# Fitting a nanobody to a Sphingomonas carrier domain

The surface this nanobody covers is a helical patch, largely hydrophobic and bordered by acidic side chains. It belongs to a carrier domain-containing protein from Sphingomonas, and the sequence here may be just one domain of it.

Target sequence: MEFAQRIVELLSRSNATAAHDTDQDQAVSELEIDSLTFMDRIMQIEEQEDIILRDDEVDGIISAFRIRDIVEIFEQARQRRDNSKTSRI

Starting nanobody: EVQLVESGGGLVQAGGFLRLSCELRGSPFEFYTMAWFRQAPGKEREFVAGMFGKTDYAEFVKGRFTISRDNAKSTVYLQMSSLKPEDTAIYFCARGNPRRSRTSAEGYDYWGRGTQVTVSS

Numbering runs sequentially along each chain and follows no antibody scheme. Target L36, F38, M39, M43, V58 and I62 supply the nonpolar surface, S35 adds a polar spot, and E46, D55 and D59 carry negative charge. The binder reaches the patch with its loops CDR1, CDR2 and CDR3.

Every complex described here is a model, and every binding outcome is a prediction drawn from such models. Each variant makes replacements in the binder and is compared with the incumbent, the best design so far.

## 1. R102I

What happens when R102I turns a charged CDR3 residue into a hydrophobic one?

Result: The replacement is predicted to be neutral. Neither arginine nor isoleucine keeps a lasting contact with the target here, which probably explains why so different a side chain matters so little. The starting design remains the incumbent.

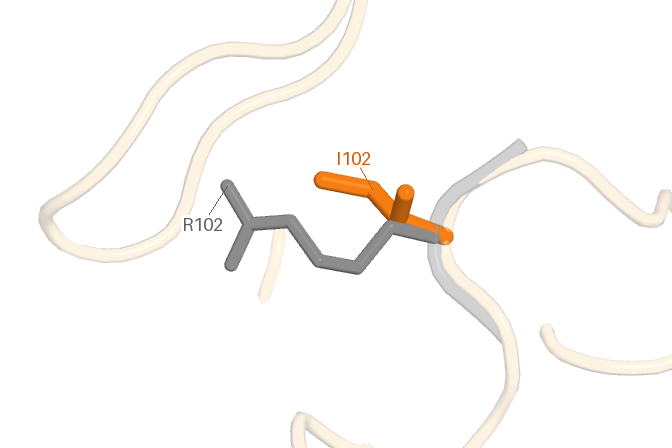
R102I, with the old side chain gray and the new one orange; target residues, blue in the close-ups, are too distant to appear here. In every panel, a dashed line is a polar contact in that particular model; only those that persist from model to model count as bonds in the text.

## 2. G53Q

How does CDR2 respond when G53Q gives a glycine a long polar side chain?

Result: Predicted binding is much weaker, and G53 stays. Glutamine only grazes target L36, as glycine does. The losses appear elsewhere: binder F52 leaves target M39, and binder R99 loses its packing and backbone hydrogen bond with target L53. Glycine's small size or flexibility may help the loops settle on the target.

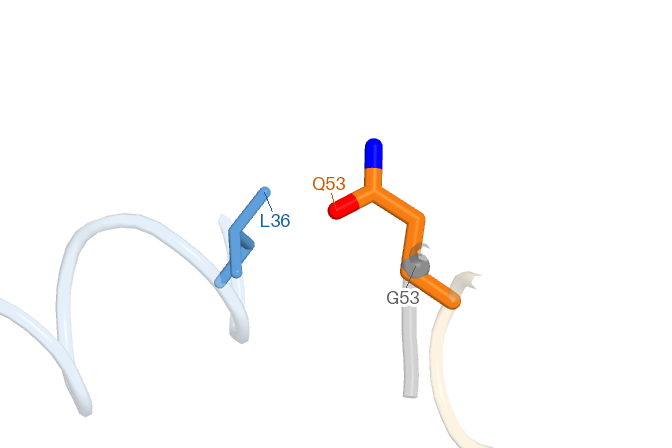
G53Q beside target L36.

## 3. R95Y/P98L

Does CDR3 gain from the more hydrophobic pair R95Y/P98L?

Result: The pair is computed to be highly unfavorable and is dropped. In the incumbent, R95 forms a salt bridge with target D59 and P98 rests against target M39. The variant cannot be placed reliably, so its contacts are unknown. Tyrosine lacks the charge and leucine lacks proline's backbone constraint, and either could be responsible.

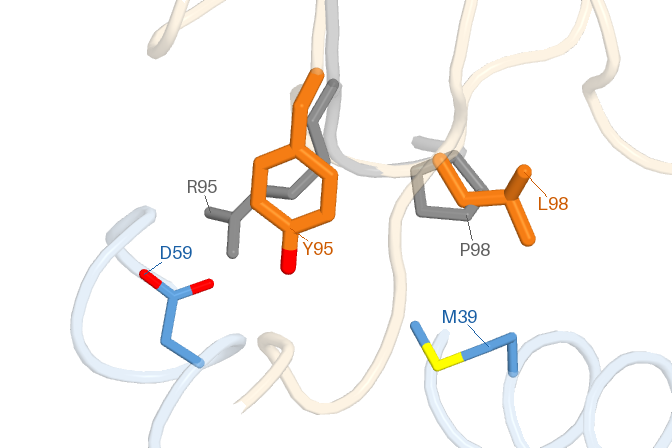
R95Y/P98L laid onto the incumbent's pose, with target M39 and D59.

## 4. E30F/P98R

What if E30F/P98R puts an aromatic ring in CDR1 and another positive charge in CDR3?

Result: Together they are predicted to impair binding severely, and neither is kept. Binder E30 lies against target S35 and makes a backbone hydrogen bond to it, while P98 covers target M39. The variant has no trustworthy binding position. Arginine may be a poor partner for methionine, but its effect cannot be separated from that of E30F.

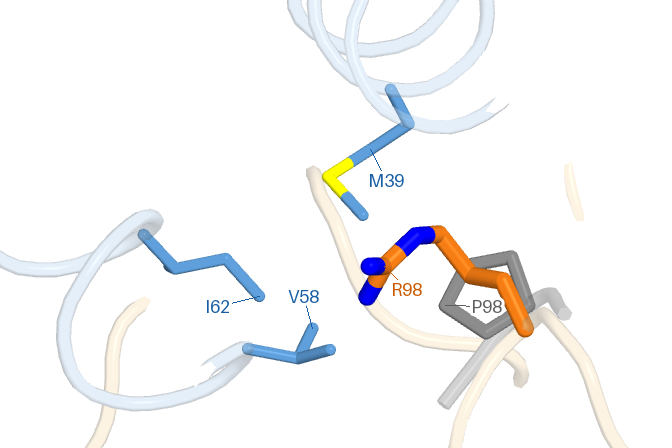
P98R laid onto the incumbent's pose, with target M39, V58 and I62.

## 5. Y32M

Can a flexible methionine stand in for a CDR1 tyrosine, as in Y32M?

Result: This replacement is predicted to be strongly deleterious, so Y32 remains. Tyrosine hydrogen-bonds to target D59 and leans on target I62, suiting a spot where acidic and nonpolar surfaces meet. The variant's placement is uncertain, but methionine has neither the hydroxyl nor the rigid ring, a plausible reason for the loss.

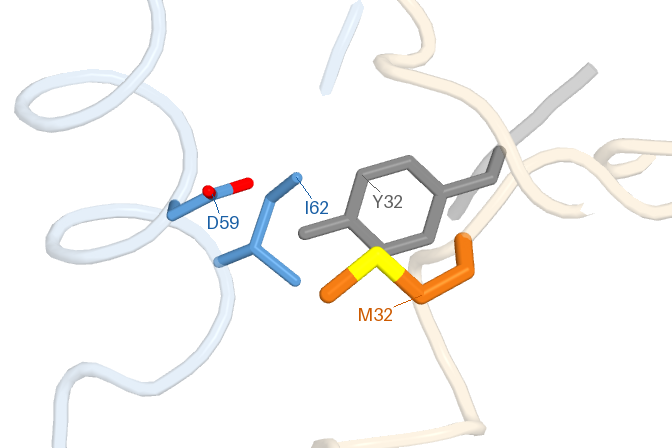
Y32M with target D59 and I62.

## 6. F52V/R99Y

What follows when F52V/R99Y removes a ring from CDR2 and adds one to CDR3?

Result: Predicted binding is far weaker, and the incumbent stands. Its F52 covers target L36 and M39, while R99 stretches along target M43, E46, L53 and V58 and hydrogen-bonds to the L53 backbone. No dependable arrangement emerges for the variant. Valine may be too short or tyrosine too bulky, and the pair does not tell us which.

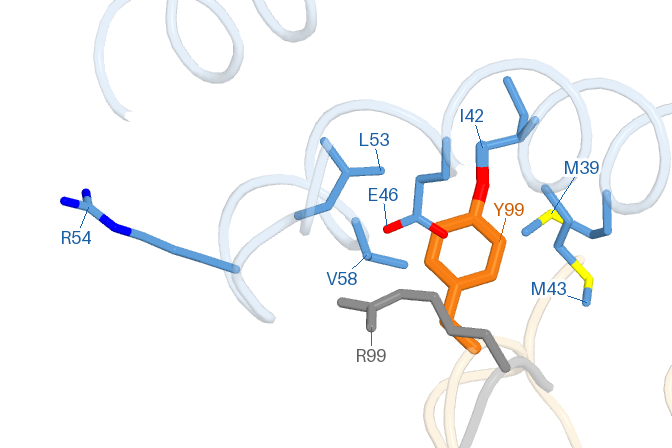
R99Y among target residues including M43, E46, L53 and V58.

## 7. N97K/R99I

N97K/R99I shifts a positive charge along CDR3 and leaves a branched hydrocarbon in its place. How does that fare?

Result: The combination is computed to be very unfavorable and is set aside. It removes the asparagine that touches target V58 and the arginine that reaches target M43, E46 and L53. The model cannot position this variant with confidence, so contacts do not reveal which replacement does the harm.

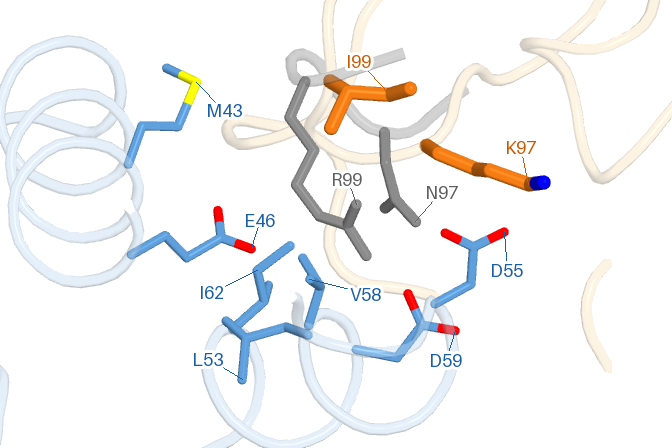
N97K/R99I laid onto the incumbent's pose, with target residues including M43, E46, D55 and V58.

## 8. E30Y

What does E30Y, an exchange of acid for aromatic in CDR1, do on its own?

Result: It is predicted to impair binding greatly, and E30 is retained. The hydrogen bond from E30 to target S35 involves backbone, so it might seem safe from a side-chain change, yet the variant finds no convincing fit. A large ring may sit badly beside S35, which would also agree with the variant containing E30F.

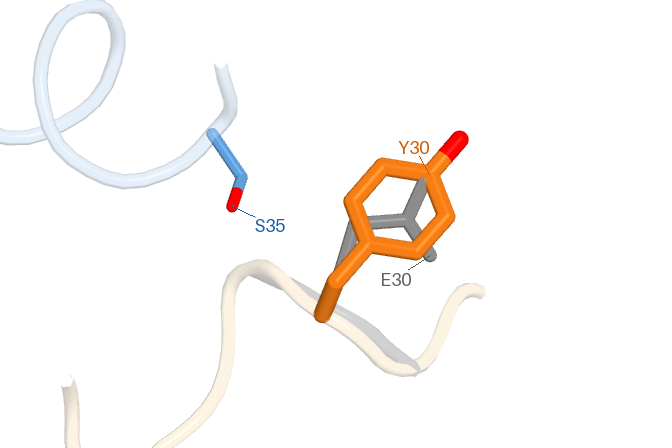
E30Y laid onto the incumbent's pose, next to target S35.

## 9. P28K/K54T

What comes of P28K/K54T, which adds a lysine to CDR1 and takes one from CDR2?

Result: Predicted binding is stronger, and this variant becomes the incumbent. K28 lies against target I62 as proline did, presumably through the hydrocarbon part of its side chain. Position 54 has no persistent target contact before or after. The contacts do not explain the gain, and neither replacement can claim it alone.

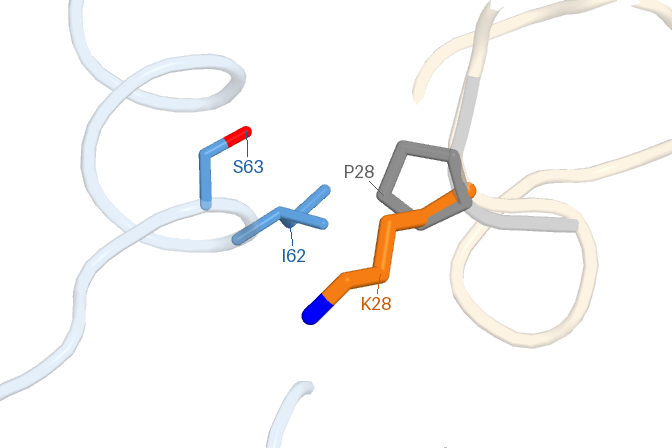
P28K with target I62 and S63.

## 10. R99T

How does the new incumbent respond when R99T shortens a CDR3 arginine to threonine?

Result: The replacement is predicted to be beneficial and joins P28K/K54T in the incumbent. Before the change, R99 touches target M43, E46, L53 and V58, with a salt bridge to E46 and a hydrogen bond to the L53 backbone. Threonine keeps only the packing against M43 and E46.

A longer list of contacts is therefore no guarantee of a better design. One possible reading is that a compact polar residue fits here without the cost of immobilizing and desolvating arginine. Tyrosine and isoleucine at this position came with other replacements, so they do not test that idea cleanly.

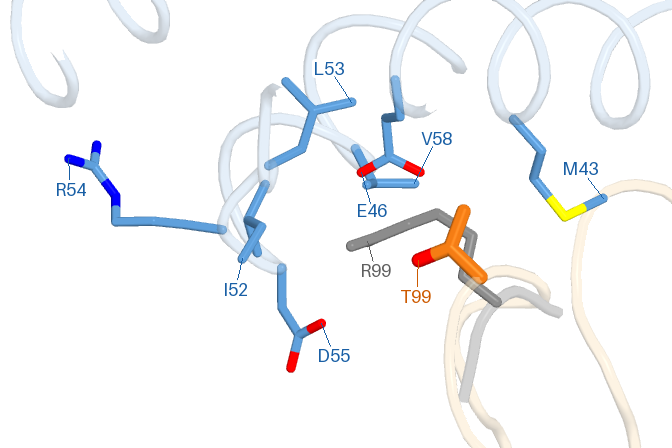
R99T with target residues including M43, E46, L53 and V58.

## 11. F31L

F31L keeps a CDR1 position hydrophobic while removing its ring. Does the difference matter?

Result: Predicted binding is much weaker, so F31 stays. The phenylalanine nestles among target S35, F38, M39 and I62, in the heart of the nonpolar patch. With leucine, the complex has no well-defined geometry. The broad, flat ring probably fills this space in a way that a smaller, branched side chain cannot.

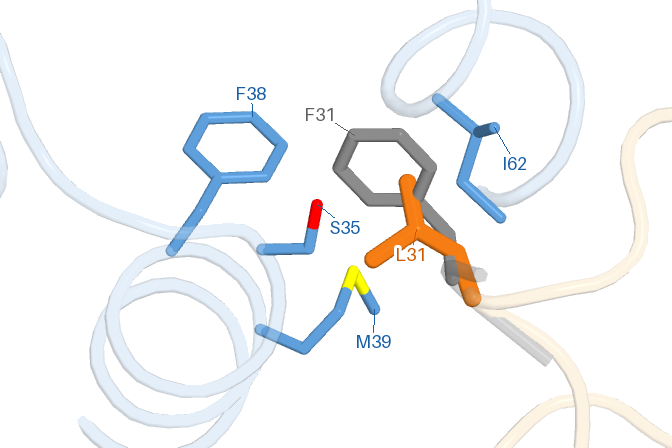
F31L amid target S35, F38, M39 and I62.

## 12. G53S/R95K

What is the effect of two conservative replacements, G53S/R95K, in CDR2 and CDR3?

Result: They are predicted to be strongly deleterious and are not carried forward. K95 preserves the salt bridge to target D59, and S53 meets target L36 more fully than glycine does, so the contacts offer no clear explanation. A need for glycine would fit G53Q, and a need for arginine would fit the variant containing R95Y. Both remain possible.

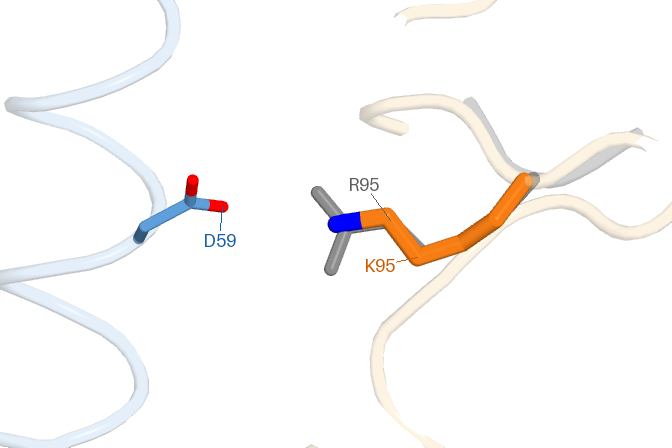
R95K with target D59.

## 13. F52Y

What does F52Y change by adding a hydroxyl to this CDR2 ring?

Result: The addition is computed to be unfavorable, leaving the incumbent in place. Tyrosine still covers target L36 and M39 and also reaches target M43. Its hydroxyl may pay a price for shedding water in these nonpolar surroundings, outweighing the extra contact.

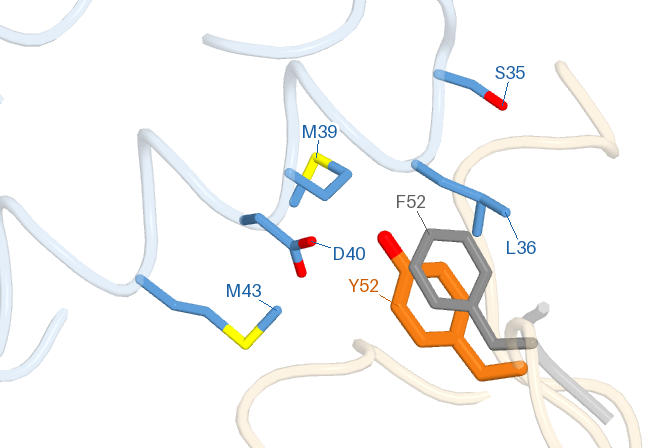
F52Y with target S35, L36, M39, D40 and M43.

## 14. N97D

N97D keeps the shape of a CDR3 side chain but makes it negative. Which way does the prediction move?

Result: N97D is predicted to impair binding sharply and is discarded. In the current incumbent, N97 hydrogen-bonds to target D55 as well as touching target V58. The variant's contacts cannot be read reliably. However, a charged aspartate side chain cannot donate a hydrogen bond, and D55 would probably repel it.

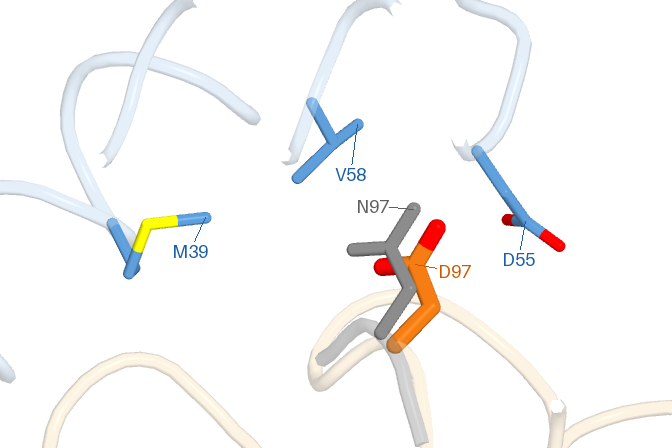
N97D laid onto the incumbent's pose, with target M39, D55 and V58.

## 15. E30R/R100T

What if E30R/R100T reverses a charge in CDR1 and removes one from CDR3?

Result: Predicted binding is far weaker, and the incumbent holds. Its E30 sits against target S35, and its R100 forms a salt bridge with target D55. The variant yields no credible placement. Threonine cannot supply that salt bridge, but every variant altering E30 has also fared badly, so the blame cannot be assigned.

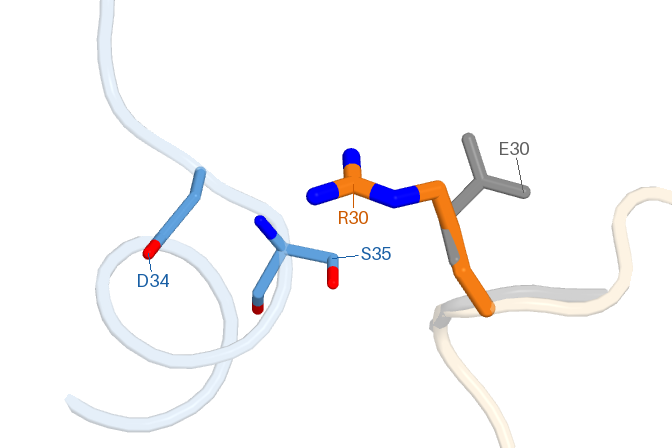
E30R laid onto the incumbent's pose, near target D34 and S35.

## 16. F52L

Can an aliphatic side chain serve in CDR2, as in F52L?

Result: Leucine is computed to be highly unfavorable, and F52 is kept. Phenylalanine spans target L36 and M39, whereas leucine reaches only L36. The ring's reach seems important: tyrosine, which keeps the M39 contact, costs less, and the variant with the shorter valine also fares very poorly.

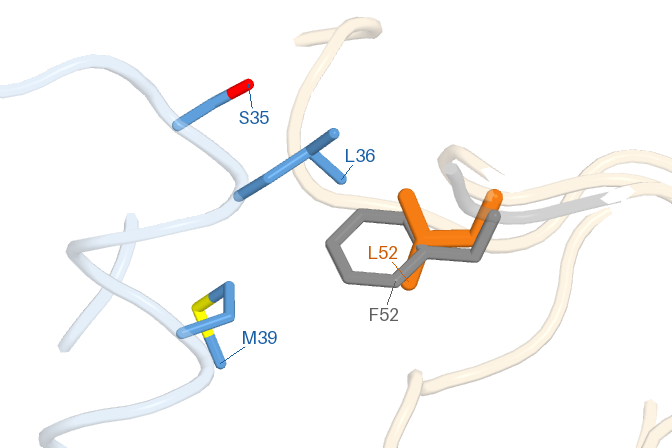
F52L with target S35, L36 and M39.

## What this target asks of a binder

The best design overall carries P28K/K54T/R99T. Its predicted binding is much stronger than that of the starting nanobody, and its interface is modeled with moderate confidence.

Final nanobody: EVQLVESGGGLVQAGGFLRLSCELRGSKFEFYTMAWFRQAPGKEREFVAGMFGTTDYAEFVKGRFTISRDNAKSTVYLQMSSLKPEDTAIYFCARGNPTRSRTSAEGYDYWGRGTQVTVSS

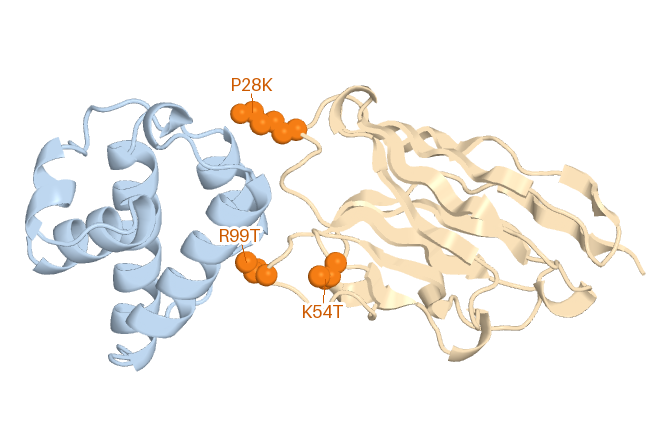
The whole final complex, with the target pale blue, the binder pale orange and the side chains that differ from the start as orange spheres.

The predictions favor aromatic side chains over the hydrophobic patch: binder F31 against target F38, M39 and I62, and binder F52 across target L36 and M39. Where that patch meets the acidic edge, binder Y32 offers a ring to target I62 and a hydrogen bond to target D59.

Along that edge, the favored design presents hydrogen-bond donors and positive charge, with binder N97 and R100 facing target D55 and binder R95 facing target D59. The evidence for these arginines, and for binder P98 against target M39, comes only from paired replacements. Positive charge is not preferred everywhere, since threonine at binder position 99 outperforms arginine beside target M43 and E46. Binder K28 and T54 are supported only as a pair.

The predictions argue against leucine at binder positions 31 and 52, methionine at 32, a hydroxyl on the ring at 52 and a negative charge at 97. They also favor keeping E30 and G53, where every variant with a larger side chain does far worse.